# Antibody Fv variants against a bacterial Dopa 4,5-dioxygenase family protein

The target was a bacterial protein of the Dopa 4,5-dioxygenase family, or possibly one domain of it. The site spanned helices, strands and an arginine-rich loop.

Target sequence: MTIENYHAHIYYDDANRHIAEALREEIEQRFVMRMGRWREKPVGPHPQAMFQVAFENDVFARIVPWLLINRRGLDILIHPNTGSSLGDHTDHAIWLGNKLRLRLDELDNAS

Starting Fv: VH: EVQLVQSGAEVKKPGASVKVSCKASGYTFTKHNIHWVRQAPGQGLEWIGGIFPGSGYTKYRQKFQGRVTMTADTSTSTVYMELSSLRSEDTAVYYCARIEMLSGGRKNQKGRNVWGQGTLVTVSS VL: DVQVTQSPSSLSASVGDRVTITCRSSQSLYMEDFPDFLSWYLHKPGKAPQLLIYEADNRFSGVPDRFSGSGSGTDFTLTISSLQPEDFATYYCMQLHSLPFTFGQGTKVEIK

Computed backbone of the complex, before any changes:
Amino acid sequence: MTIENYHAHIYYDDANRHIAEALREEIEQRFVMRMGRWREKPVGPHPQAMFQVAFENDVFARIVPWLLINRRGLDILIHPNTGSSLGDHTDHAIWLGNKLRLRLDELDNAS
Amino acid sequence: EVQLVQSGAEVKKPGASVKVSCKASGYTFTKHNIHWVRQAPGQGLEWIGGIFPGSGYTKYRQKFQGRVTMTADTSTSTVYMELSSLRSEDTAVYYCARIEMLSGGRKNQKGRNVWGQGTLVTVSS
Amino acid sequence: DVQVTQSPSSLSASVGDRVTITCRSSQSLYMEDFPDFLSWYLHKPGKAPQLLIYEADNRFSGVPDRFSGSGSGTDFTLTISSLQPEDFATYYCMQLHSLPFTFGQGTKVEIK
Repeated sequence: MTIENYHAHIYYDDANRHIAEALREEIEQRFVMRMGRWREKPVGPHPQAMFQVAFENDVFARIVPWLLINRRGLDILIHPNTGSSLGDHTDHAIWLGNKLRLRLDELDNAS
Repeated sequence: EVQLVQSGAEVKKPGASVKVSCKASGYTFTKHNIHWVRQAPGQGLEWIGGIFPGSGYTKYRQKFQGRVTMTADTSTSTVYMELSSLRSEDTAVYYCARIEMLSGGRKNQKGRNVWGQGTLVTVSS
Repeated sequence: DVQVTQSPSSLSASVGDRVTITCRSSQSLYMEDFPDFLSWYLHKPGKAPQLLIYEADNRFSGVPDRFSGSGSGTDFTLTISSLQPEDFATYYCMQLHSLPFTFGQGTKVEIK
């Protein structure tokens, strides 16, 4: 099993969207990564609004500790991409803050 | 205003090293990556690598690994790119740049893509 | 490495002309839930490159609306709807999908 890269999903709601905007901007400034689209409504397994960041393995040790300190109360899912989408979102997942209930049956439709 | 100002042109012999500086101003130097890109005569643009001045973390294109070193001096807000074992094919204009991964909004884009004026490095025997 | 290849290598045009430049990637830049990370730059001799388009179809701040980008996956296009005197330059596409970042070989747009 090989980790190809990672995703971080930063969850928010209407009350703290401005915090998510500030965090997204700072991530773009600090790291070489791939910024996903804003998802204002639940999509795939994700139960609320979020944006995601794709980053390479050599960024992990920089971005993850930074998110721990700077997430400002937002819940974050960090997972590898190994080719096993279910395993990556469950057994291989890291949660910062509250663990949200993912819609795991939606993984078969997304990838 | 975000600015990147580079050191002047250099003429070097094969086998020597060159160290190009890039002084940043108008922003918090330690919070933003700086990339280096070059253009040889008659050629396109080529990414060399990048540095995050806040930590000194670097990433280099494989073909330059072992010959390039990027460093940052936070006291002067200056990044350096040193290229060793120079060859004639290293003759190029070298640019430093802030190249940030932009989101699809229009707000706050200025400063997220800013280039230095370029530094001509000529390698001749 | 992902390579991007531009066409044509050069073209001659007059002020007011519509110009199209294509960029083809050796690998698909498509990722579900992400934009295509393909940028377009303008470059004049003695000047630094200037970003025009990012994420395939978004204009960078301050770029005139005569510049537009389109495409997805492997095939991308820069269009200049009405060429102006300041638009005579070399244009590059750049992929930021994967490291190393790579540029096209350039398209020189010359005055007819």

Numbering is sequential along each chain, and antibody residues are labelled heavy or light. In the starting model, the heavy chain mainly faced the helices bearing target Glu25, Glu28, Asp58 and Arg62, while the light chain lay along the target loop from Val32 to Arg39.

Each trial applied mutations to the incumbent, the best design up to that point. All structures and effects on binding were computed, and none was measured.

## 1. Light D33G

Light D33G was predicted to bind far more weakly than the starting design. Light Asp33 in CDR-L1 had formed a salt bridge with target Arg39 and a backbone hydrogen bond with target Arg37. The variant could not be placed reliably, but losing the charge and loosening the loop may have been costly in this background.

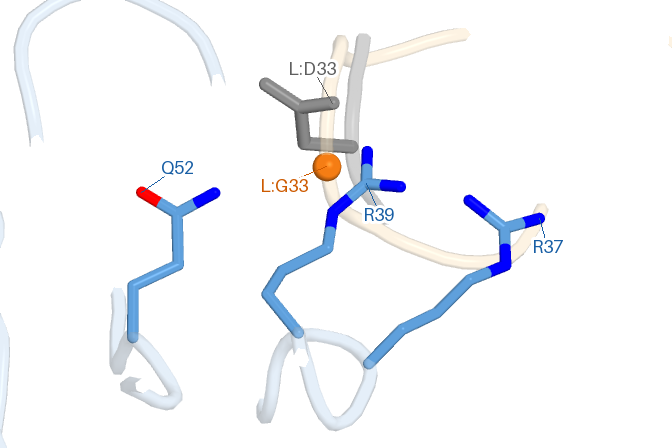
Light D33G is shown with the old side chain in gray, the new residue in orange and target Arg37, Arg39 and Gln52 in blue. Here and below, any dashes link polar atoms that lie close in one sampled model; the text follows the consensus of the predictions, so the two can differ.

## 2. Heavy Y57L/R112S

As a result of heavy Y57L/R112S, much of the predicted affinity was lost. Heavy Tyr57 had hydrogen-bonded to target Asp58 and rested against target Arg62, while heavy Arg112 had formed salt bridges with target Glu25 and Glu28. Neither replacement retained that chemistry. No dependable complex emerged, and the two effects could not be separated.

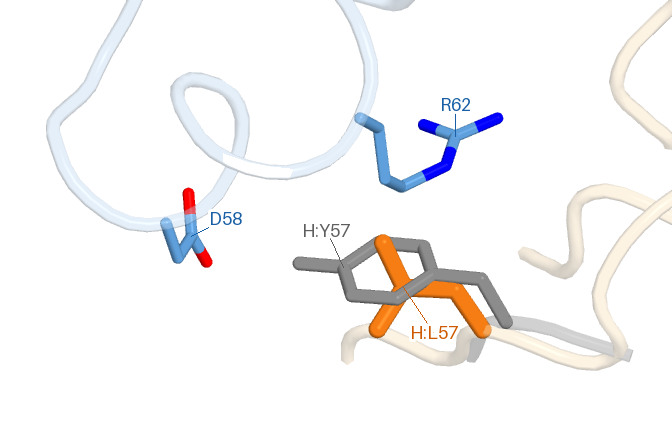
Heavy Y57L is overlaid on the earlier design's pose beside target Asp58 and Arg62.

## 3. Heavy S55F

Heavy S55F appeared to leave modelled affinity far lower. Heavy Ser55 in CDR-H2 had only grazed target Arg62. The variant's binding mode was uncertain, although a bulky, nonpolar ring plausibly fitted poorly at this charged spot.

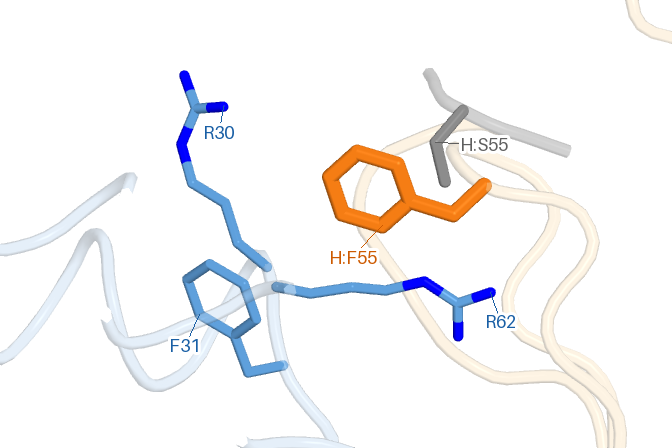
Heavy S55F is shown near target Arg30, Phe31 and Arg62.

## 4. Heavy S55D

Against the incumbent, heavy S55D gave far stronger predicted binding and was carried forward. Aspartate turned the serine's marginal contact with target Arg62 into a salt bridge, which apparently outweighed the loss of packing between heavy Glu100 and target Gln29. The contrast with phenylalanine suggested that this position suited a short, negatively charged side chain.

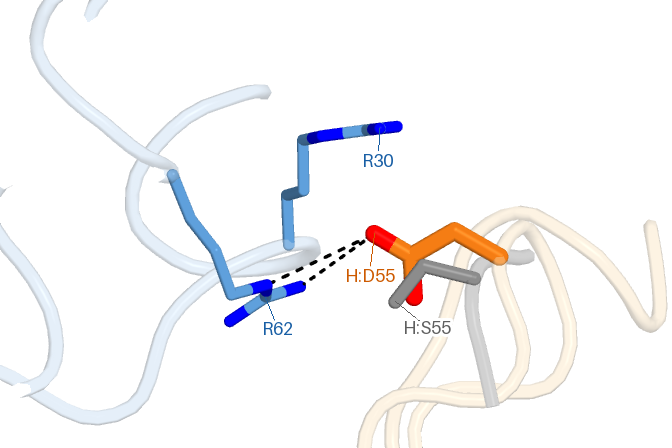
Heavy S55D is shown with target Arg30 and Arg62.

## 5. Light M31E

With light M31E, predicted affinity was gained, and the variant became the incumbent. Light Met31 in CDR-L1 had simply lain against target Arg34. Glutamate formed a salt bridge with that arginine and a hydrogen bond with target His7, probably a better match for these polar neighbours. Light His97 also gained packing against target Arg34, and heavy Glu100 returned to target Gln29.

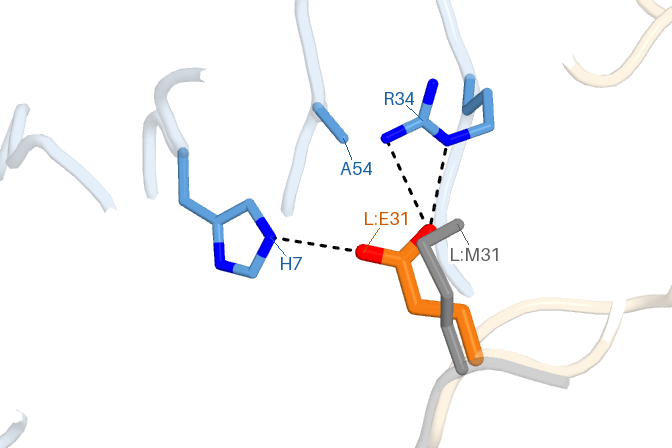
Light M31E is shown with target His7, Arg34 and Ala54.

## 6. Heavy L102K/light F34Q

Heavy L102K/light F34Q seemed to leave computed affinity far lower. Light Phe34 had covered target His7, Arg34, Met35, Gly36, Gln52 and Ala54, and its backbone had bonded to target Arg37. Glutamine engaged only target Arg34. Heavy Lys102 packed against target Glu28, which leucine had scarcely reached, but heavy Glu100 and Met101 lost packing. Removing the ring was a plausible cause, though it was not tested alone.

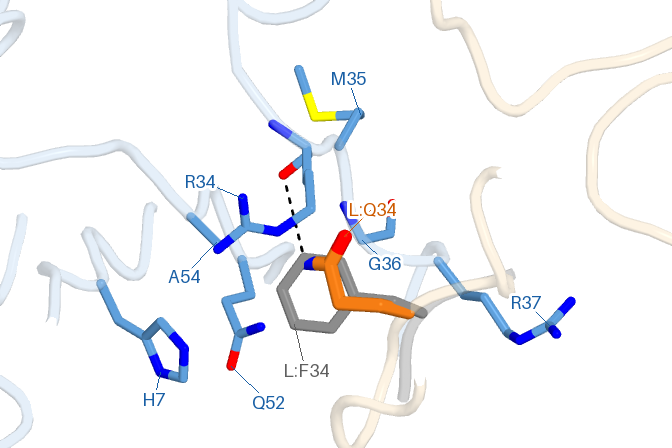
Light F34Q is shown with target His7, Arg34 to Arg37, Gln52 and Ala54.

## 7. Heavy Y57R

Heavy Y57R was predicted to bind far more weakly than the incumbent. Heavy Tyr57 in CDR-H2 had leaned on target Arg62, so an arginine there may have introduced repulsion. The variant yielded no reliable arrangement in which to check this.

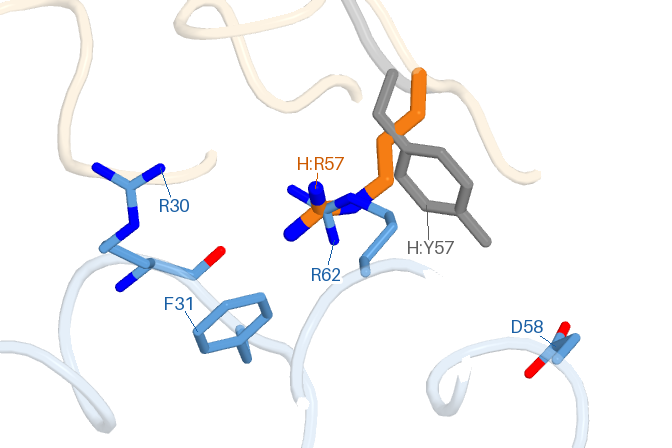
Heavy Y57R is overlaid on the earlier design's pose near target Arg30, Phe31, Asp58 and Arg62.

## 8. Heavy M101I/light F34K

As a result of heavy M101I/light F34K, predicted affinity fell. Heavy Ile101 preserved methionine's contact with target Met33. Light Lys34 still lay against target Arg34 and Met35 and hydrogen-bonded to target Gln52, but lacked the ring's packing with target His7, Gly36 and Ala54. Heavy Ser103 also lost a hydrogen bond to target Arg24. Reduced coverage was again a likely factor, although either mutation could have contributed.

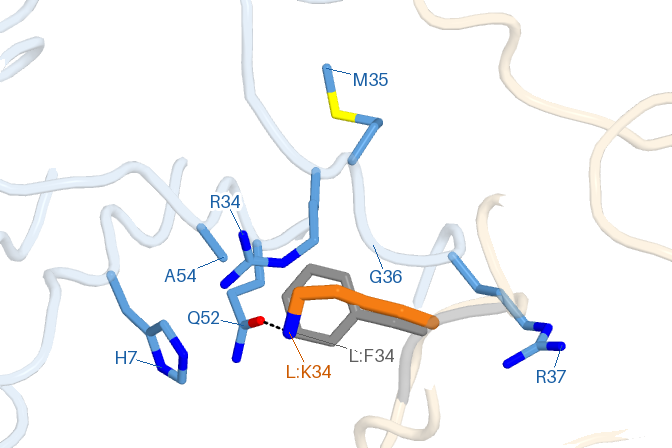
Light F34K is shown with target His7, Arg34 to Arg37, Gln52 and Ala54.

## 9. Light D33G/F101W

Light D33G/F101W appeared to leave modelled affinity higher, and both mutations were retained. Light Gly33 kept the backbone hydrogen bond to target Arg37, while neighbouring light Glu32 took over the salt bridge to target Arg39. In CDR-L3, light Trp101 sat against target Val32, as phenylalanine had.

The substitute salt bridge, the larger ring or the two mutations adopted earlier may explain why glycine was tolerated here, unlike in trial 1. Neither new mutation could be credited individually.

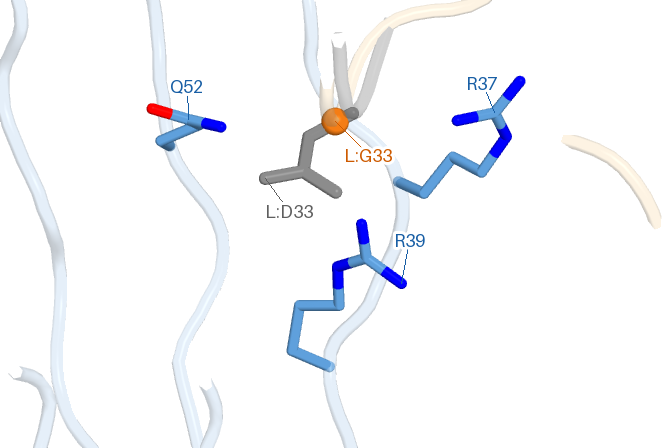
Light D33G is shown with target Arg37, Arg39 and Gln52.

## 10. Light F34R/F37Y

Relative to the new incumbent, light F34R/F37Y gave far weaker predicted binding. Light Arg34 made hydrogen bonds but gave up packing with target His7, Gln52 and Ala54, and brought its positive charge close to target Arg34. Light Glu31 also lost its bond to target His7. Light Tyr37 kept its contact with target Arg34 and added a hydrogen bond to the backbone of target Met35, making the arginine the likelier, though unproven, cause.

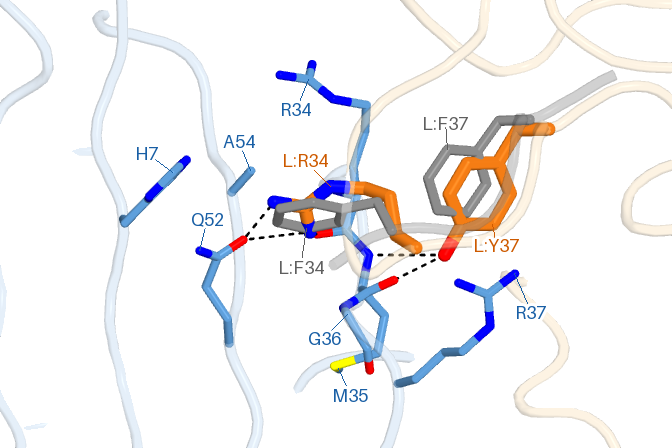
Light F34R/F37Y is shown with target His7, Arg34 to Arg37, Gln52 and Ala54.

## 11. Light F37E

With light F37E, predicted affinity was neither gained nor lost, and the incumbent stood. Glutamate lay against target Arg34 as phenylalanine had, without forming a salt bridge. New contacts from heavy Lys59 to target Asp58 and from light Leu99 to target Glu56 brought no evident net benefit.

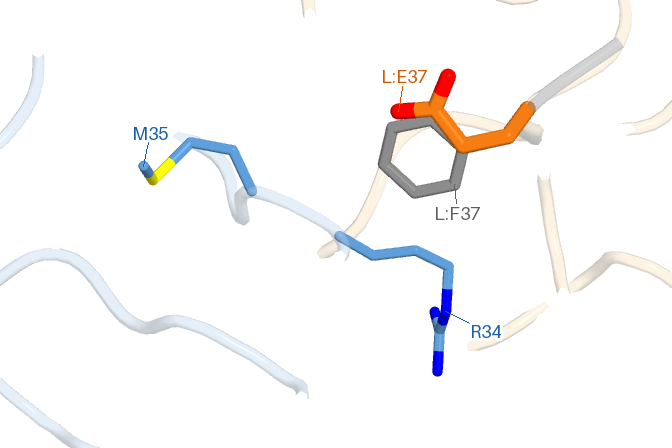
Light F37E is shown beside target Arg34 and Met35.

## 12. Heavy E100L/M101P

Heavy E100L/M101P seemed to leave computed affinity about where it was, and the pair was not adopted. Heavy Leu100 only brushed target Gln29, against which glutamate had packed. Heavy Pro101 maintained methionine's contacts with target Glu28 and Met33, suggesting that this part of CDR-H3 accommodated different side chains.

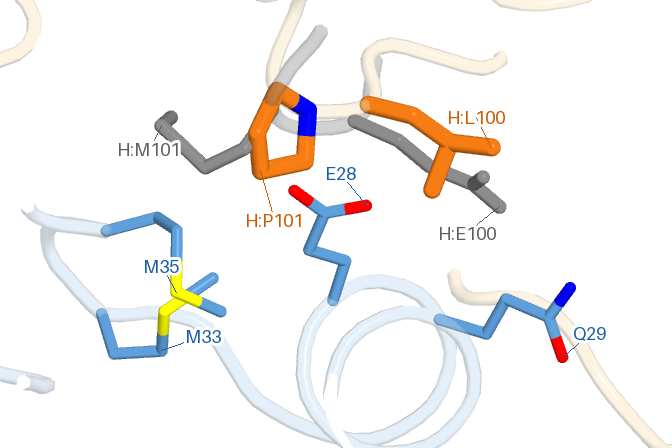
Heavy E100L/M101P is shown with target Glu28, Gln29, Met33 and Met35.

## 13. Heavy N33D

Heavy N33D was predicted to bind far more weakly than the incumbent. Heavy Asn33 in CDR-H1 had hydrogen-bonded to the backbone of target Gln29 and Arg30, whereas aspartate made only glancing contact. An amide can donate hydrogen bonds to backbone carbonyls and a similarly sized carboxylate cannot, which probably explained the loss.

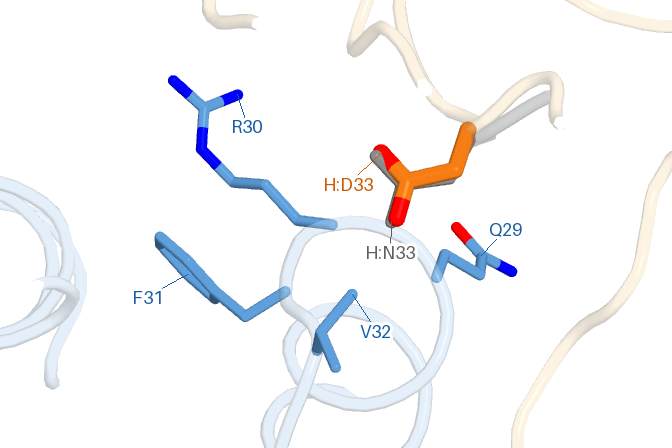
Heavy N33D is shown with target Gln29, Arg30, Phe31 and Val32.

## 14. Heavy Y57R

When heavy Y57R was applied to the updated incumbent, predicted affinity dropped. This time the complex could be modelled. Arginine lay against target Arg62, as tyrosine had, but placed two positive charges close together, supporting the repulsion proposed in trial 7.

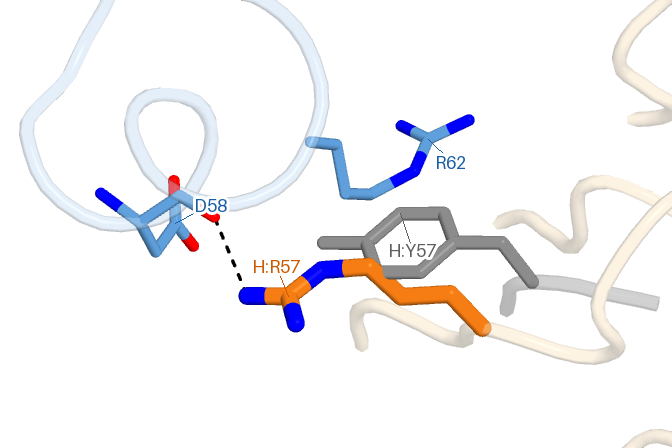
Heavy Y57R is shown beside target Asp58 and Arg62.

## 15. Heavy E100Y

Heavy E100Y appeared to leave modelled affinity essentially unchanged and was not kept. Tyrosine reproduced glutamate's packing with target Gln29, while heavy Met101 exchanged contact with target Glu28 for target Arg34. Together with trial 12, this suggested that charge at heavy position 100 mattered little.

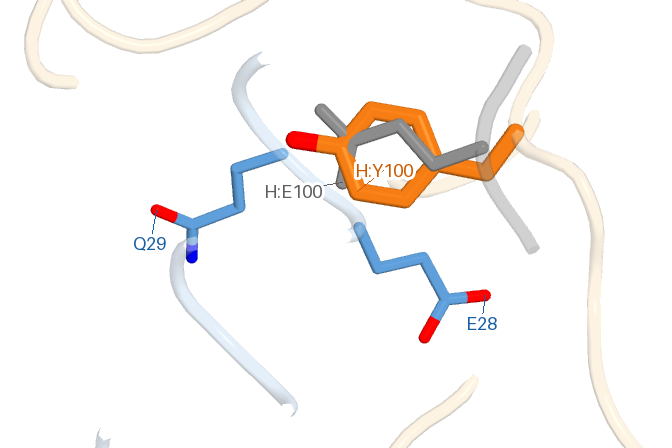
Heavy E100Y is shown with target Glu28 and Gln29.

## 16. Light E31W

Against the incumbent, light E31W gave weaker predicted binding. Tryptophan spread over target Asn5, His7, Arg34 and Ala54, but forfeited glutamate's salt bridge to target Arg34 and hydrogen bond to target His7. As in trial 5, polar complementarity seemed to count for more here than nonpolar contact.

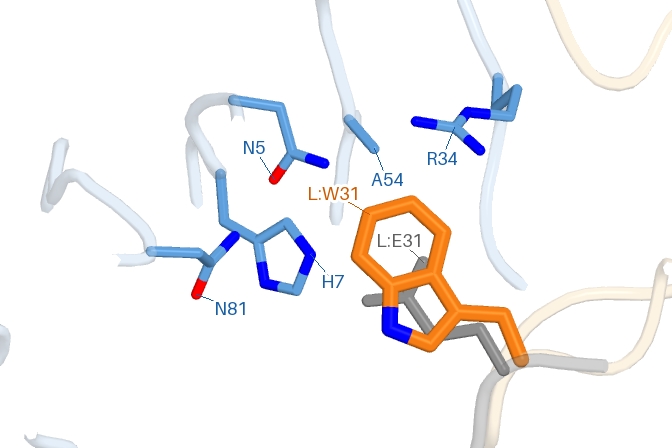
Light E31W is shown with target Asn5, His7, Arg34, Ala54 and Asn81.

## 17. Heavy R112I

Heavy R112I brought no clear gain or loss in predicted affinity, so the incumbent remained. Heavy Arg112 in CDR-H3 had packed against target Glu28 and formed a salt bridge with it, whereas isoleucine made no persistent target contact. The bridge apparently contributed little in this background, for reasons the contacts did not reveal.

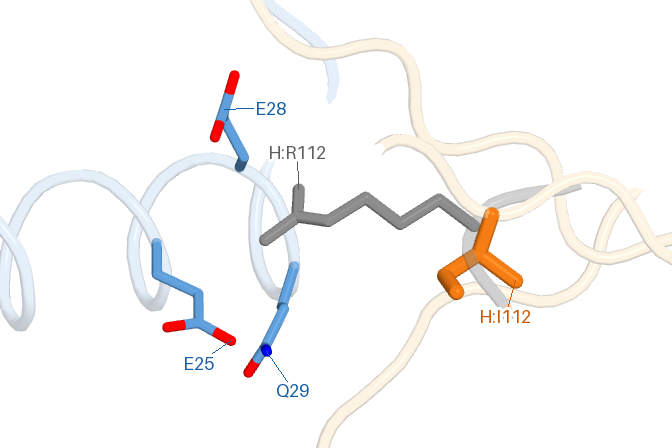
Heavy R112I is shown near target Glu25, Glu28 and Gln29.

## The final design and the target's preferences

The best design came from trial 9. It carried heavy S55D and light M31E/D33G/F101W, had a confidently modelled interface, and was predicted to bind far more strongly than the start.

Final Fv: VH: EVQLVQSGAEVKKPGASVKVSCKASGYTFTKHNIHWVRQAPGQGLEWIGGIFPGDGYTKYRQKFQGRVTMTADTSTSTVYMELSSLRSEDTAVYYCARIEMLSGGRKNQKGRNVWGQGTLVTVSS VL: DVQVTQSPSSLSASVGDRVTITCRSSQSLYEEGFPDFLSWYLHKPGKAPQLLIYEADNRFSGVPDRFSGSGSGTDFTLTISSLQPEDFATYYCMQLHSLPWTFGQGTKVEIK

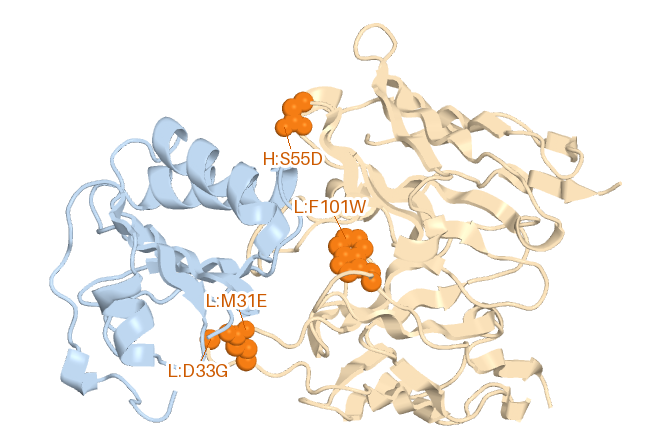
The final complex is shown with the target in pale blue, the binder in pale orange and the side chains differing from the start as orange spheres.

The predictions favored acidic side chains paired with target arginines, most clearly heavy Asp55 with target Arg62 and light Glu31 with target Arg34. Every incumbent also offered target Arg39 an acid, from light position 32 or 33. Heavy position 33 appeared to need a hydrogen-bond donor such as asparagine. Aromatic packing was favored at heavy Tyr57 and, on evidence from paired mutations only, at light Phe34 and Trp101.

Light position 37 and heavy positions 100, 101 and 112 tolerated some substitution without predicted benefit. The predictions argued against positive charge beside target arginines at heavy 57 or light 34, bulky rings at heavy 55 or light 31, and an acid facing the target backbone at heavy 33.